# Reshaping a minibinder against a DUF6883 protein

The target is a DUF6883 domain-containing protein from Rubrobacteraceae, possibly shown as just one domain.

Target sequence: MSTPGNPKPLPPAGWFASGEIDRRKFDEYLLSPTHPEGKHKLRLWESIFGIGVGNGARLEQLIRNQVGGGVVSERAPREDTRRFGVLIEDFEGPSGRGPVLTAWASDHGDYRELKPRLVTALPVVK

Starting minibinder sequence: QTNEELYKEVLYDYFKDMAPYFGDKEAKKLYEEFAKNPRAFYEFLLYLDENWDFEDEFYFFLLR

In silico complex, binder last:
């Protein structure tokens, strides 16, 4: 753990590949045609990558396979939770490629001892 | 259709759906600002997800 006054080191991108992913975030939110917020994100996932309704398991596998090649950044913490972005600059989906930003959190304690958890994932534009 | 064109369509539909929650005037203002800057729109969407975690039932926030 970094001392006060020194930048904390970023976790390696590979750490996120083994993170906790709750499949409900995909099937009940990001890929849900009926969620009032999520349905707009489904449109992005489906149109850009061919990842649509019912593809939560597929999306999880694609993120796990590709996040280790991403660019890690740290975002402002929330309480004791460290928050990270991992940008997959050329995410490859079934029917398209493009940048995907994944957002992660690490709750309490040493990140080396705890897995991060996926907060969300969003197809982005340059 | 380009990804940028898709983003603009999503932006329009998003703020049309959200107008009852923001108020029509506020929704139109936000739409117009994000139409000029699509990067700001996806940063806004990320911000919402990050502040209302799935474990905190983030997706229900807008239904209250």
């Amino acid at each position: 753990m970094s001392t006060p006054g020194n930048p904390k080191p970023l976790p390696p991108a590979g750490w996120f590949a083994s993170g906790e992913i709750d499949r409900r975030k995909f099937d009940e939110y990001l890929l849900s045609p009926t969620h009032p917020e999520g349905k707009h994100k489904l449109r992005l996932w489906e149109s850009i990558f061919g990842i649509g309704v019912g593809n939560g398991a597929r999306l999880e596998q694609l993120i796990r396979n590709q996040v280790g090649g991403g660019v890690v950044s740290e975002r402002a913490p929330r309480e004791d939770t460290r928050r990270f972005g991992v940008l997959i600059e050329d995410f490859e989906g079934p029917s398209g490629r493009g940048p995907v930003l994944t957002a992660w959190a690490s709750d309490h304690g040493d990140y080396r001892e705890l897995k991060p958890r996926l907060v969300t994932a969003l197809p982005v534009v340059k | 259709q380009t990804n940028e064109e898709l983003y603009k369509e999503v932006l329009y539909d998003y703020f049309k759906d959200m107008a009852p929650y923001f108020g029509d005037k506020e929704a139109k203002k936000l739409y117009e600002e994000f139409a000029k800057n699509p990067r700001a729109f996806y940063e806004f969407l990320l911000y919402l997800d990050e502040n209302w975690d799935f474990e905190d039932e983030f997706y229900f926030f807008l239904l209250r």

The site spans a helical face, neighbouring strands and the target's C-terminal tail. It mixes hydrophobic residues (L44, I48, L122, V124) with basic ones (K25, K41, R43, R75, R117). The binder meets it mainly through helices 1 and 3.

All structures and binding changes here are computer predictions, not laboratory measurements. Each design is built on and compared with the baseline, the best sequence so far.

## L46V

Binder L46, in helix 3, rests against target R75. With valine here, predicted binding is stronger, and this design becomes the baseline. V46 packs on target T120 and L122, suggesting that a compact, branched side chain fits the strand surface better.

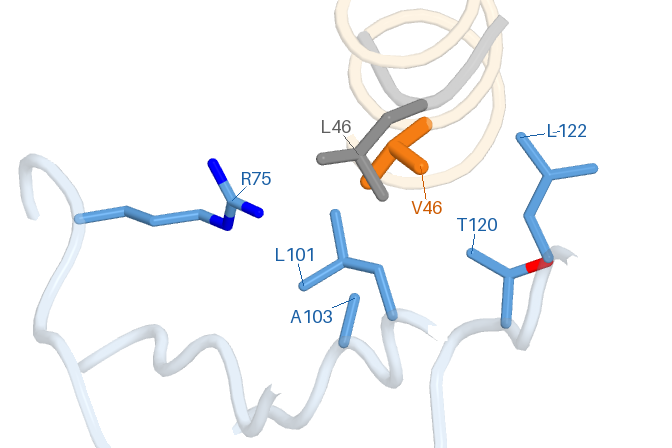
L46V near target R75, T120 and L122, with the old side chain gray, the new one orange and target residues blue. The close-ups each come from a single predicted structure, whose polar contacts are dashed; the discussion ignores those that don't recur across predictions.

## Y14M + V46A

Binder Y14, in helix 1, hydrogen-bonds to target E37 and packs on E37 and H40; V46 contacts target T120 and L122. The modelled interaction gets weaker. Methionine keeps only the H40 contact, alanine merely grazes the strands, and the binder shifts. Either loss could be responsible.

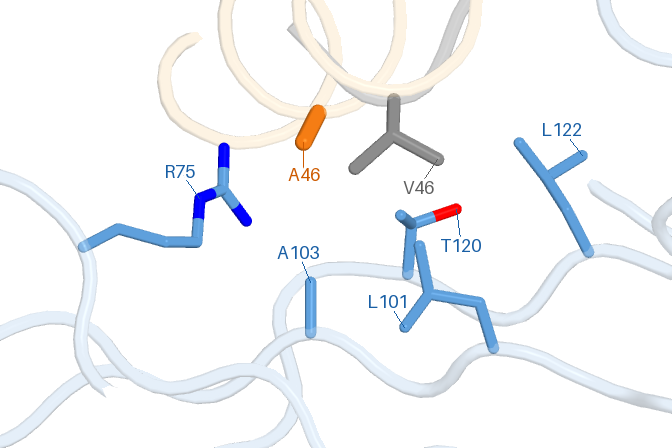
V46A beside target A103, T120 and L122.

## Y7F + E9R

In helix 1, Y7 packs on target L44 and the tail, hydrogen-bonding to the P123 backbone, while E9 pairs with target R43. Predicted binding barely changes, and the baseline stays. F7 still touches L44 and V125, but R9 puts like charges together. Neither original polar contact seems essential.

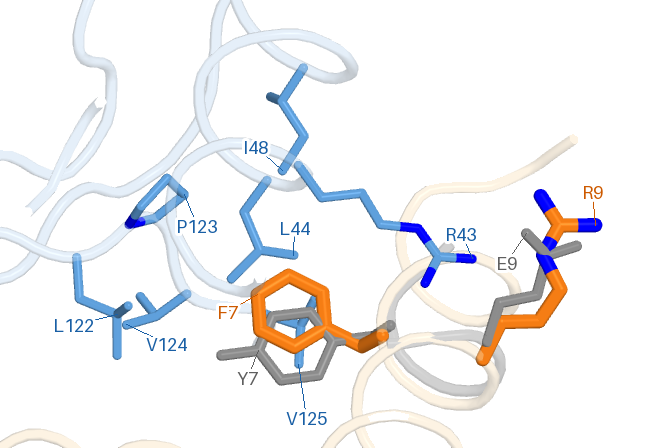
Y7F and E9R among target R43, L44, P123 and V125.

## Y14A + F61I

Y14 lies against target E37 and H40, whereas F61, in helix 4, has no steady partner. This pair is predicted to destabilize the complex greatly. A14 retains only H40, and I61 gains nothing. Losing tyrosine's ring and hydroxyl plausibly matters, though F61 may also support the binder's fold.

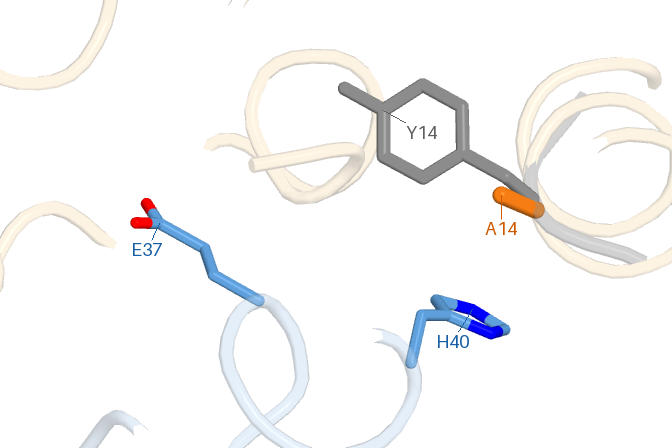
Y14A next to target E37 and H40.

## E43Q + D49W

In helix 3, E43 forms a salt bridge with target R75. Binder D49 pairs with target K41 and hydrogen-bonds to Y29 and T120. Predicted binding is far weaker, with no reliable docking arrangement. Both replacements remove a charge, and tryptophan probably suits the polar site around D49 poorly.

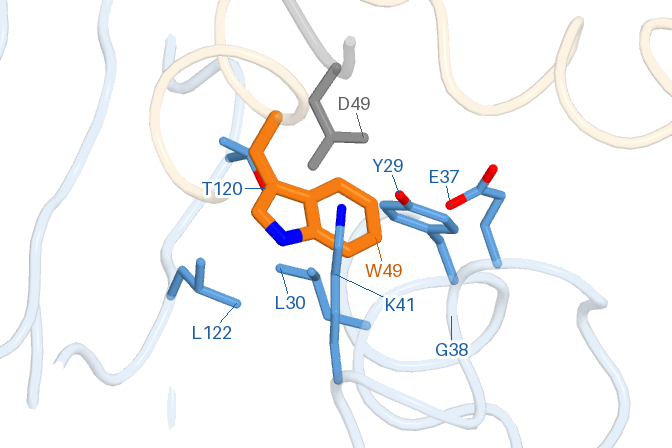
D49W laid onto the earlier design's pose, near target Y29, K41 and T120.

## V46Y

V46 sits on target T120 and L122. Tyrosine makes the modelled interaction weaker. Its ring contacts target R75, L101 and A103 instead, and the bridge from binder E43 to R75 disappears. Like leucine, it seems too large for valine's niche.

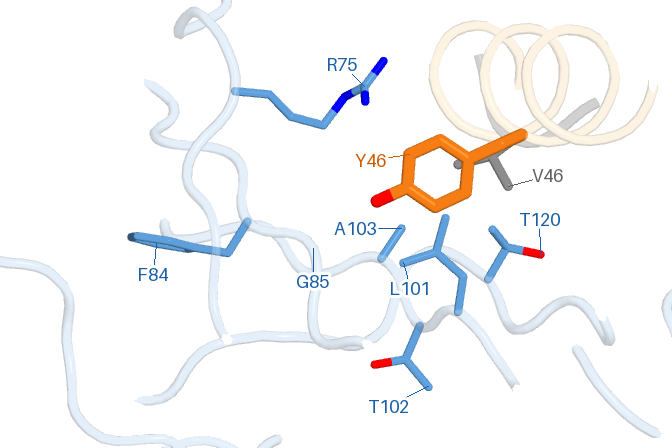
V46Y among target R75, L101, A103 and T120.

## L6Q + P38Q

L6, in helix 1, packs on target L44, S47 and I48; P38, in helix 3, brushes target V125. The design's predicted binding is much weaker. Q38 packs on V125, but Q6 finds no steady partner, the binder moves, and its Y7 loses several contacts. A polar amide probably cannot replace leucine on this hydrophobic patch.

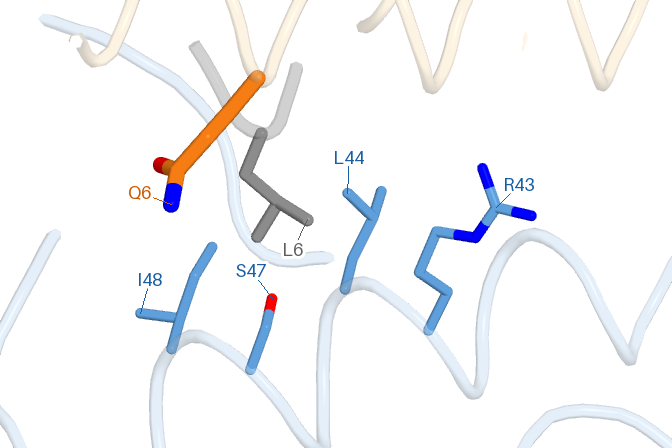
L6Q facing target L44, S47 and I48.

## L6N + F60V

L6 covers the target's L44/I48 patch, while F60, in helix 4, makes no lasting contact. The modelled interaction gets far weaker, and the binder's placement becomes uncertain. This again suggests a hydrophobic requirement at position 6, although F60V may contribute.

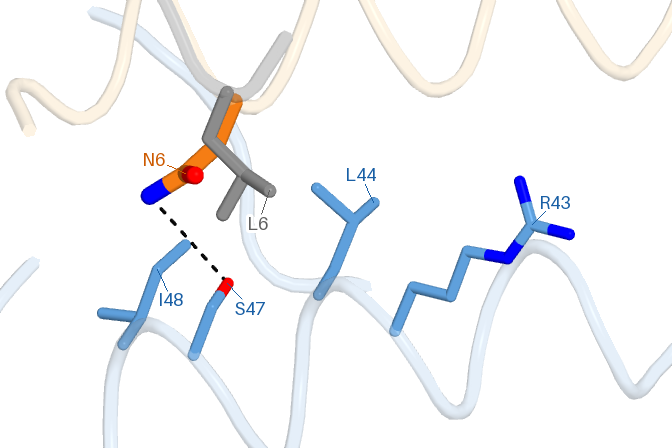
L6N near target L44, S47 and I48.

## N3D + D49W

N3, early in helix 1, touches target I48, and D49 engages target Y29, K41 and T120. Together the replacements are predicted to destabilize the complex severely, leaving no trustworthy pose. D49W has now accompanied two different replacements with the same result, making it the likelier cause.

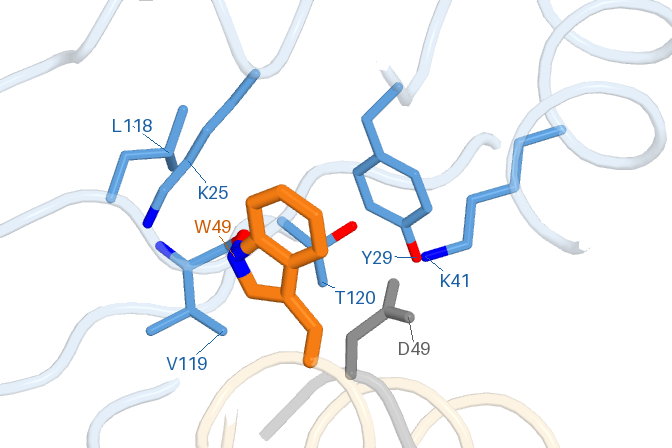
D49W near target Y29, K41 and T120.

## E43W + D49F

Binder E43 and D49 pair with target R75 and K41, respectively. With aromatics at both positions, predicted binding is far weaker and no dependable pose emerges. Phenylalanine cannot supply aspartate's charge or hydrogen bonds, a likely problem, though D49 is never replaced alone.

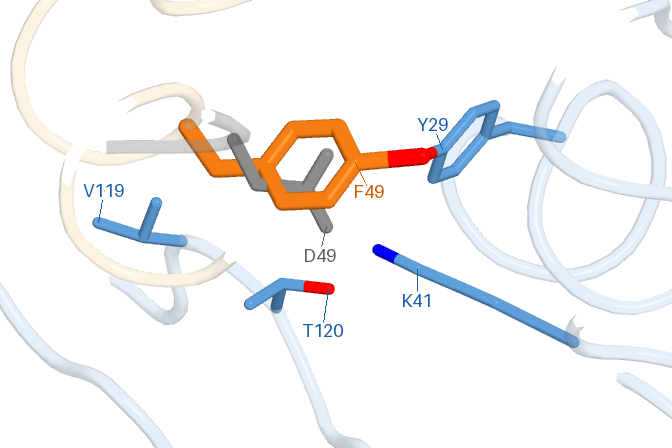
D49F beside target Y29, K41 and T120.

## Y7A + F54P

Y7 packs on target L44 and the tail; loop residue F54 has no steady contact in this baseline. The modelled interaction weakens sharply. A7 reaches only target V125, P54 touches target R24, and the binder shifts. Since phenylalanine was tolerated at position 7, the ring may be what counts, but proline could also distort the loop.

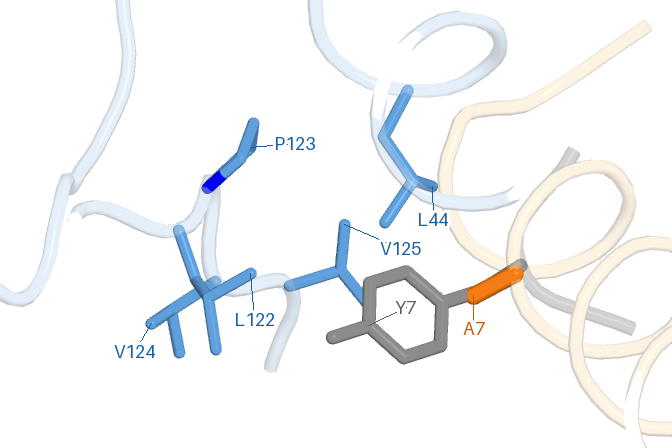
Y7A near target L44, P123, V124 and V125.

## Y42I + F60Y

Y42, in helix 3, contacts target L101, V124 and V125, while F60 has no regular partner. The pair is predicted to stabilize the complex and enters the baseline. I42 settles on target L122 and V124, perhaps fitting these aliphatic residues more closely. Y60 shows no steady contact here, but its contribution cannot be separated.

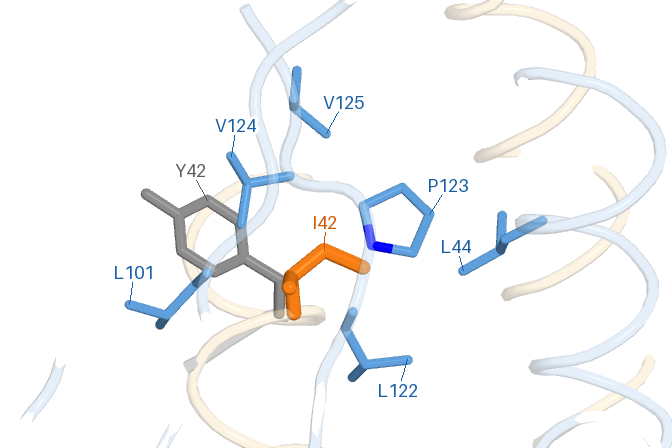
Y42I among target L101, L122, V124 and V125.

## Y59F + L62M

Y59, in helix 4, grazes target H35, and loop residue L62 has no stable contact. Predicted binding is essentially unchanged, so neither replacement is kept. Neither new side chain engages the target steadily, consistent with conservative changes at the periphery.

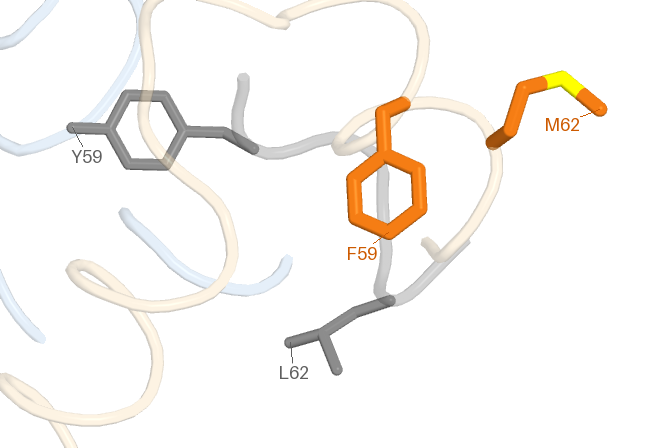
L62M and Y59F, with the old binder laid onto the new pose and no target residue close enough to draw.

## W52K + F54E

Neither W52, in helix 3, nor F54, in the following loop, holds a steady target contact. The modelled interaction gets stronger, and both replacements join the baseline. K52 forms a salt bridge with target E37, despite lying near target K41, and E54 pairs with target K25 and R117. Complementary charge probably explains the gain, though each residue's share is unknown.

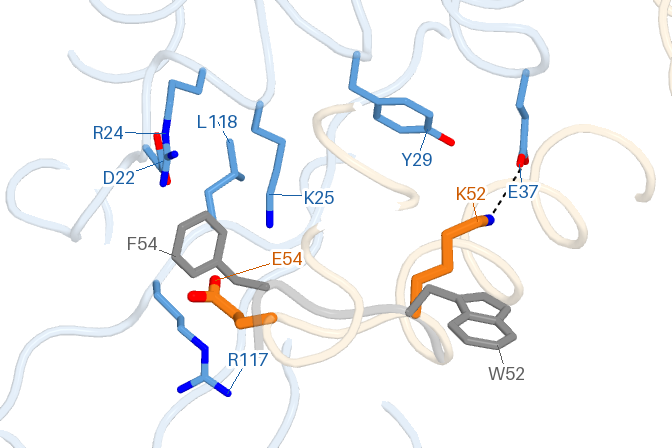
F54E and W52K near target K25, E37 and R117.

## R39E

Binder R39, in helix 3, packs on target V125 and hydrogen-bonds to the backbone of V125 and K126. Reversing its charge leaves predicted binding about the same, and arginine stays. E39 only skims V125, so these tail contacts appear dispensable.

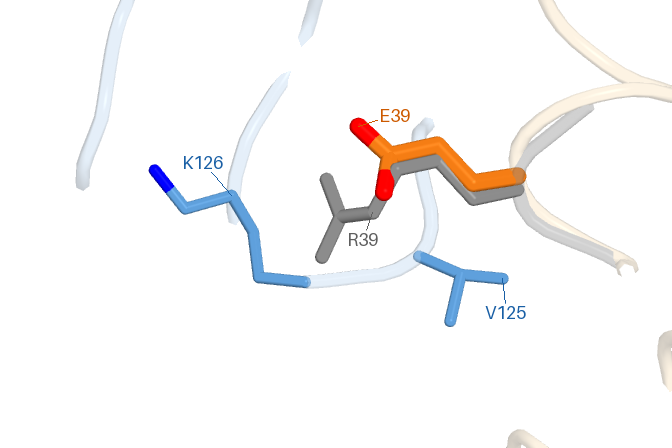
R39E beside target V125 and K126.

## N3K + R39E

N3 now only brushes target I48, while R39 holds the target's tail. The modelled interaction is again little changed, and the baseline stands. K3 hydrogen-bonds to the backbone of target R97, and E39 grazes the tail. Binder E54 loses target R117, suggesting that this bridge is not indispensable.

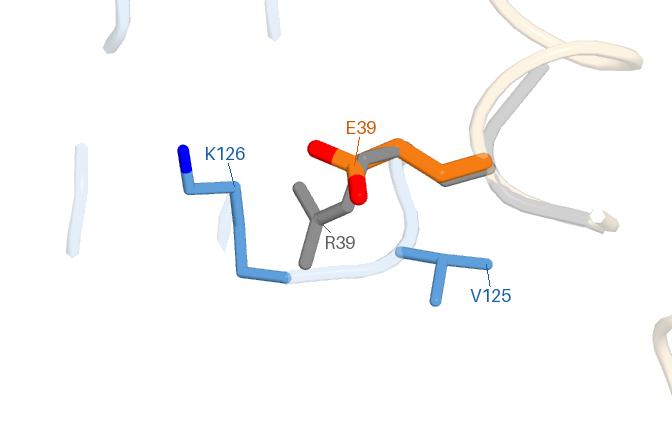
R39E with target V125 and K126.

## L6K + E54Q

L6 packs on target L44, S47 and I48; E54 pairs with target K25 and R117. Predicted binding is weaker. K6 keeps only S47, adding a hydrogen bond to its backbone, while neutral Q54 forms neither salt bridge. Lost hydrophobic packing and lost charge pairing could both contribute.

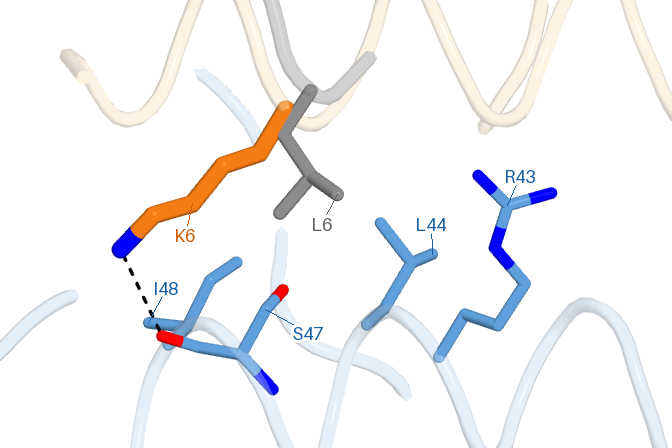
L6K facing target L44, S47 and I48.

## D53S + L63F

Loop residue D53 forms salt bridges with target R78 and R83, while terminal-region L63 has no steady partner. The modelled interaction holds about level, and the baseline is retained. S53 just reaches R78, and F63 makes no lasting contact. The lost bridges may be exposed enough to add little.

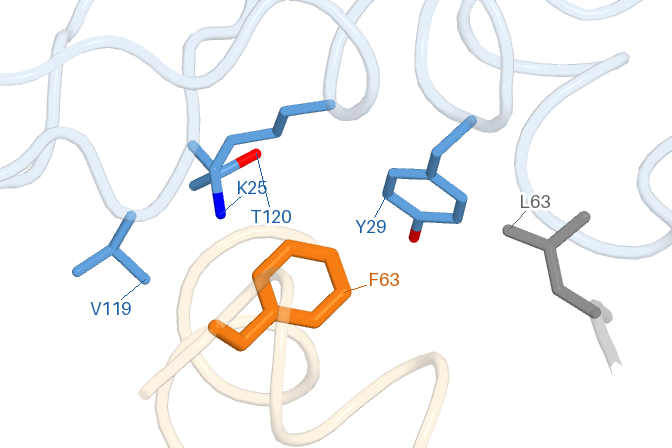
L63F with the old binder laid onto the new pose, near target K25, Y29, V119 and T120.

## E43Y + E50A

Both helix 3 glutamates pair with target R75, and E50 also packs on target V119. Replacing them is predicted to destabilize the complex. Y43 packs on target L101, while A50 makes only glancing contacts. Stripping both acidic partners from R75 is the likely cost.

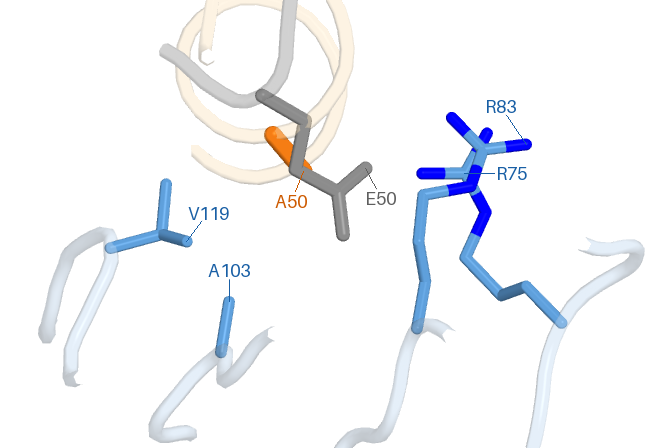
E50A among target R75, R83 and V119.

## What this target favors

The best design carries L46V + Y42I + F60Y + W52K + F54E. Its predicted binding is far stronger than the starting binder's, and its interface is modelled with confidence.

Final sequence: QTNEELYKEVLYDYFKDMAPYFGDKEAKKLYEEFAKNPRAFIEFLVYLDENKDEEDEFYYFLLR

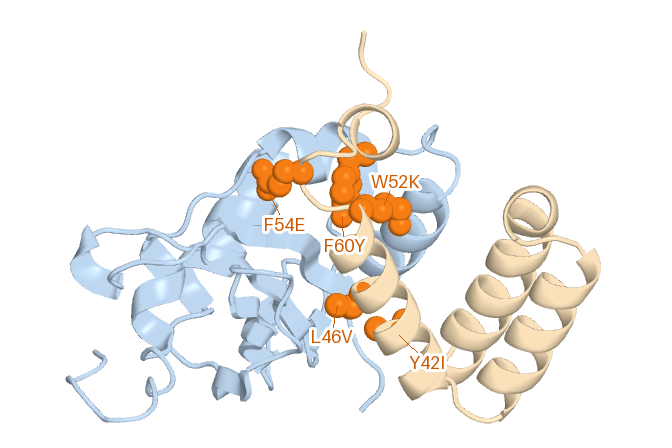
The final complex, with the target pale blue, the binder pale orange and side chains that differ from the start as orange spheres.

The predictions favor hydrophobic packing framed by matched charges. On binder helix 1, they favor leucine at position 6 against target L44 and I48, an aromatic ring at 7 against L44 and the tail, and tyrosine at 14 against target E37 and H40. On helix 3, they favor branched aliphatic residues around target L122: isoleucine at 42 and, most clearly because it was tested alone, valine at 46.

Among polar positions, the predictions favor aspartate at 49 for target Y29, K41 and T120, glutamates at 43 and 50 for target R75, lysine at 52 for target E37, and glutamate at 54 for target K25 and R117. Binder positions 9, 39 and 53 appear tolerant despite their polar contacts.

The predictions disfavor polar residues at 6, alanine at 7 or 14, bulky side chains at 46, aromatics at 49, and removing both acids facing target R75. Most of these preferences come from paired replacements, so the individual assignments remain inferences.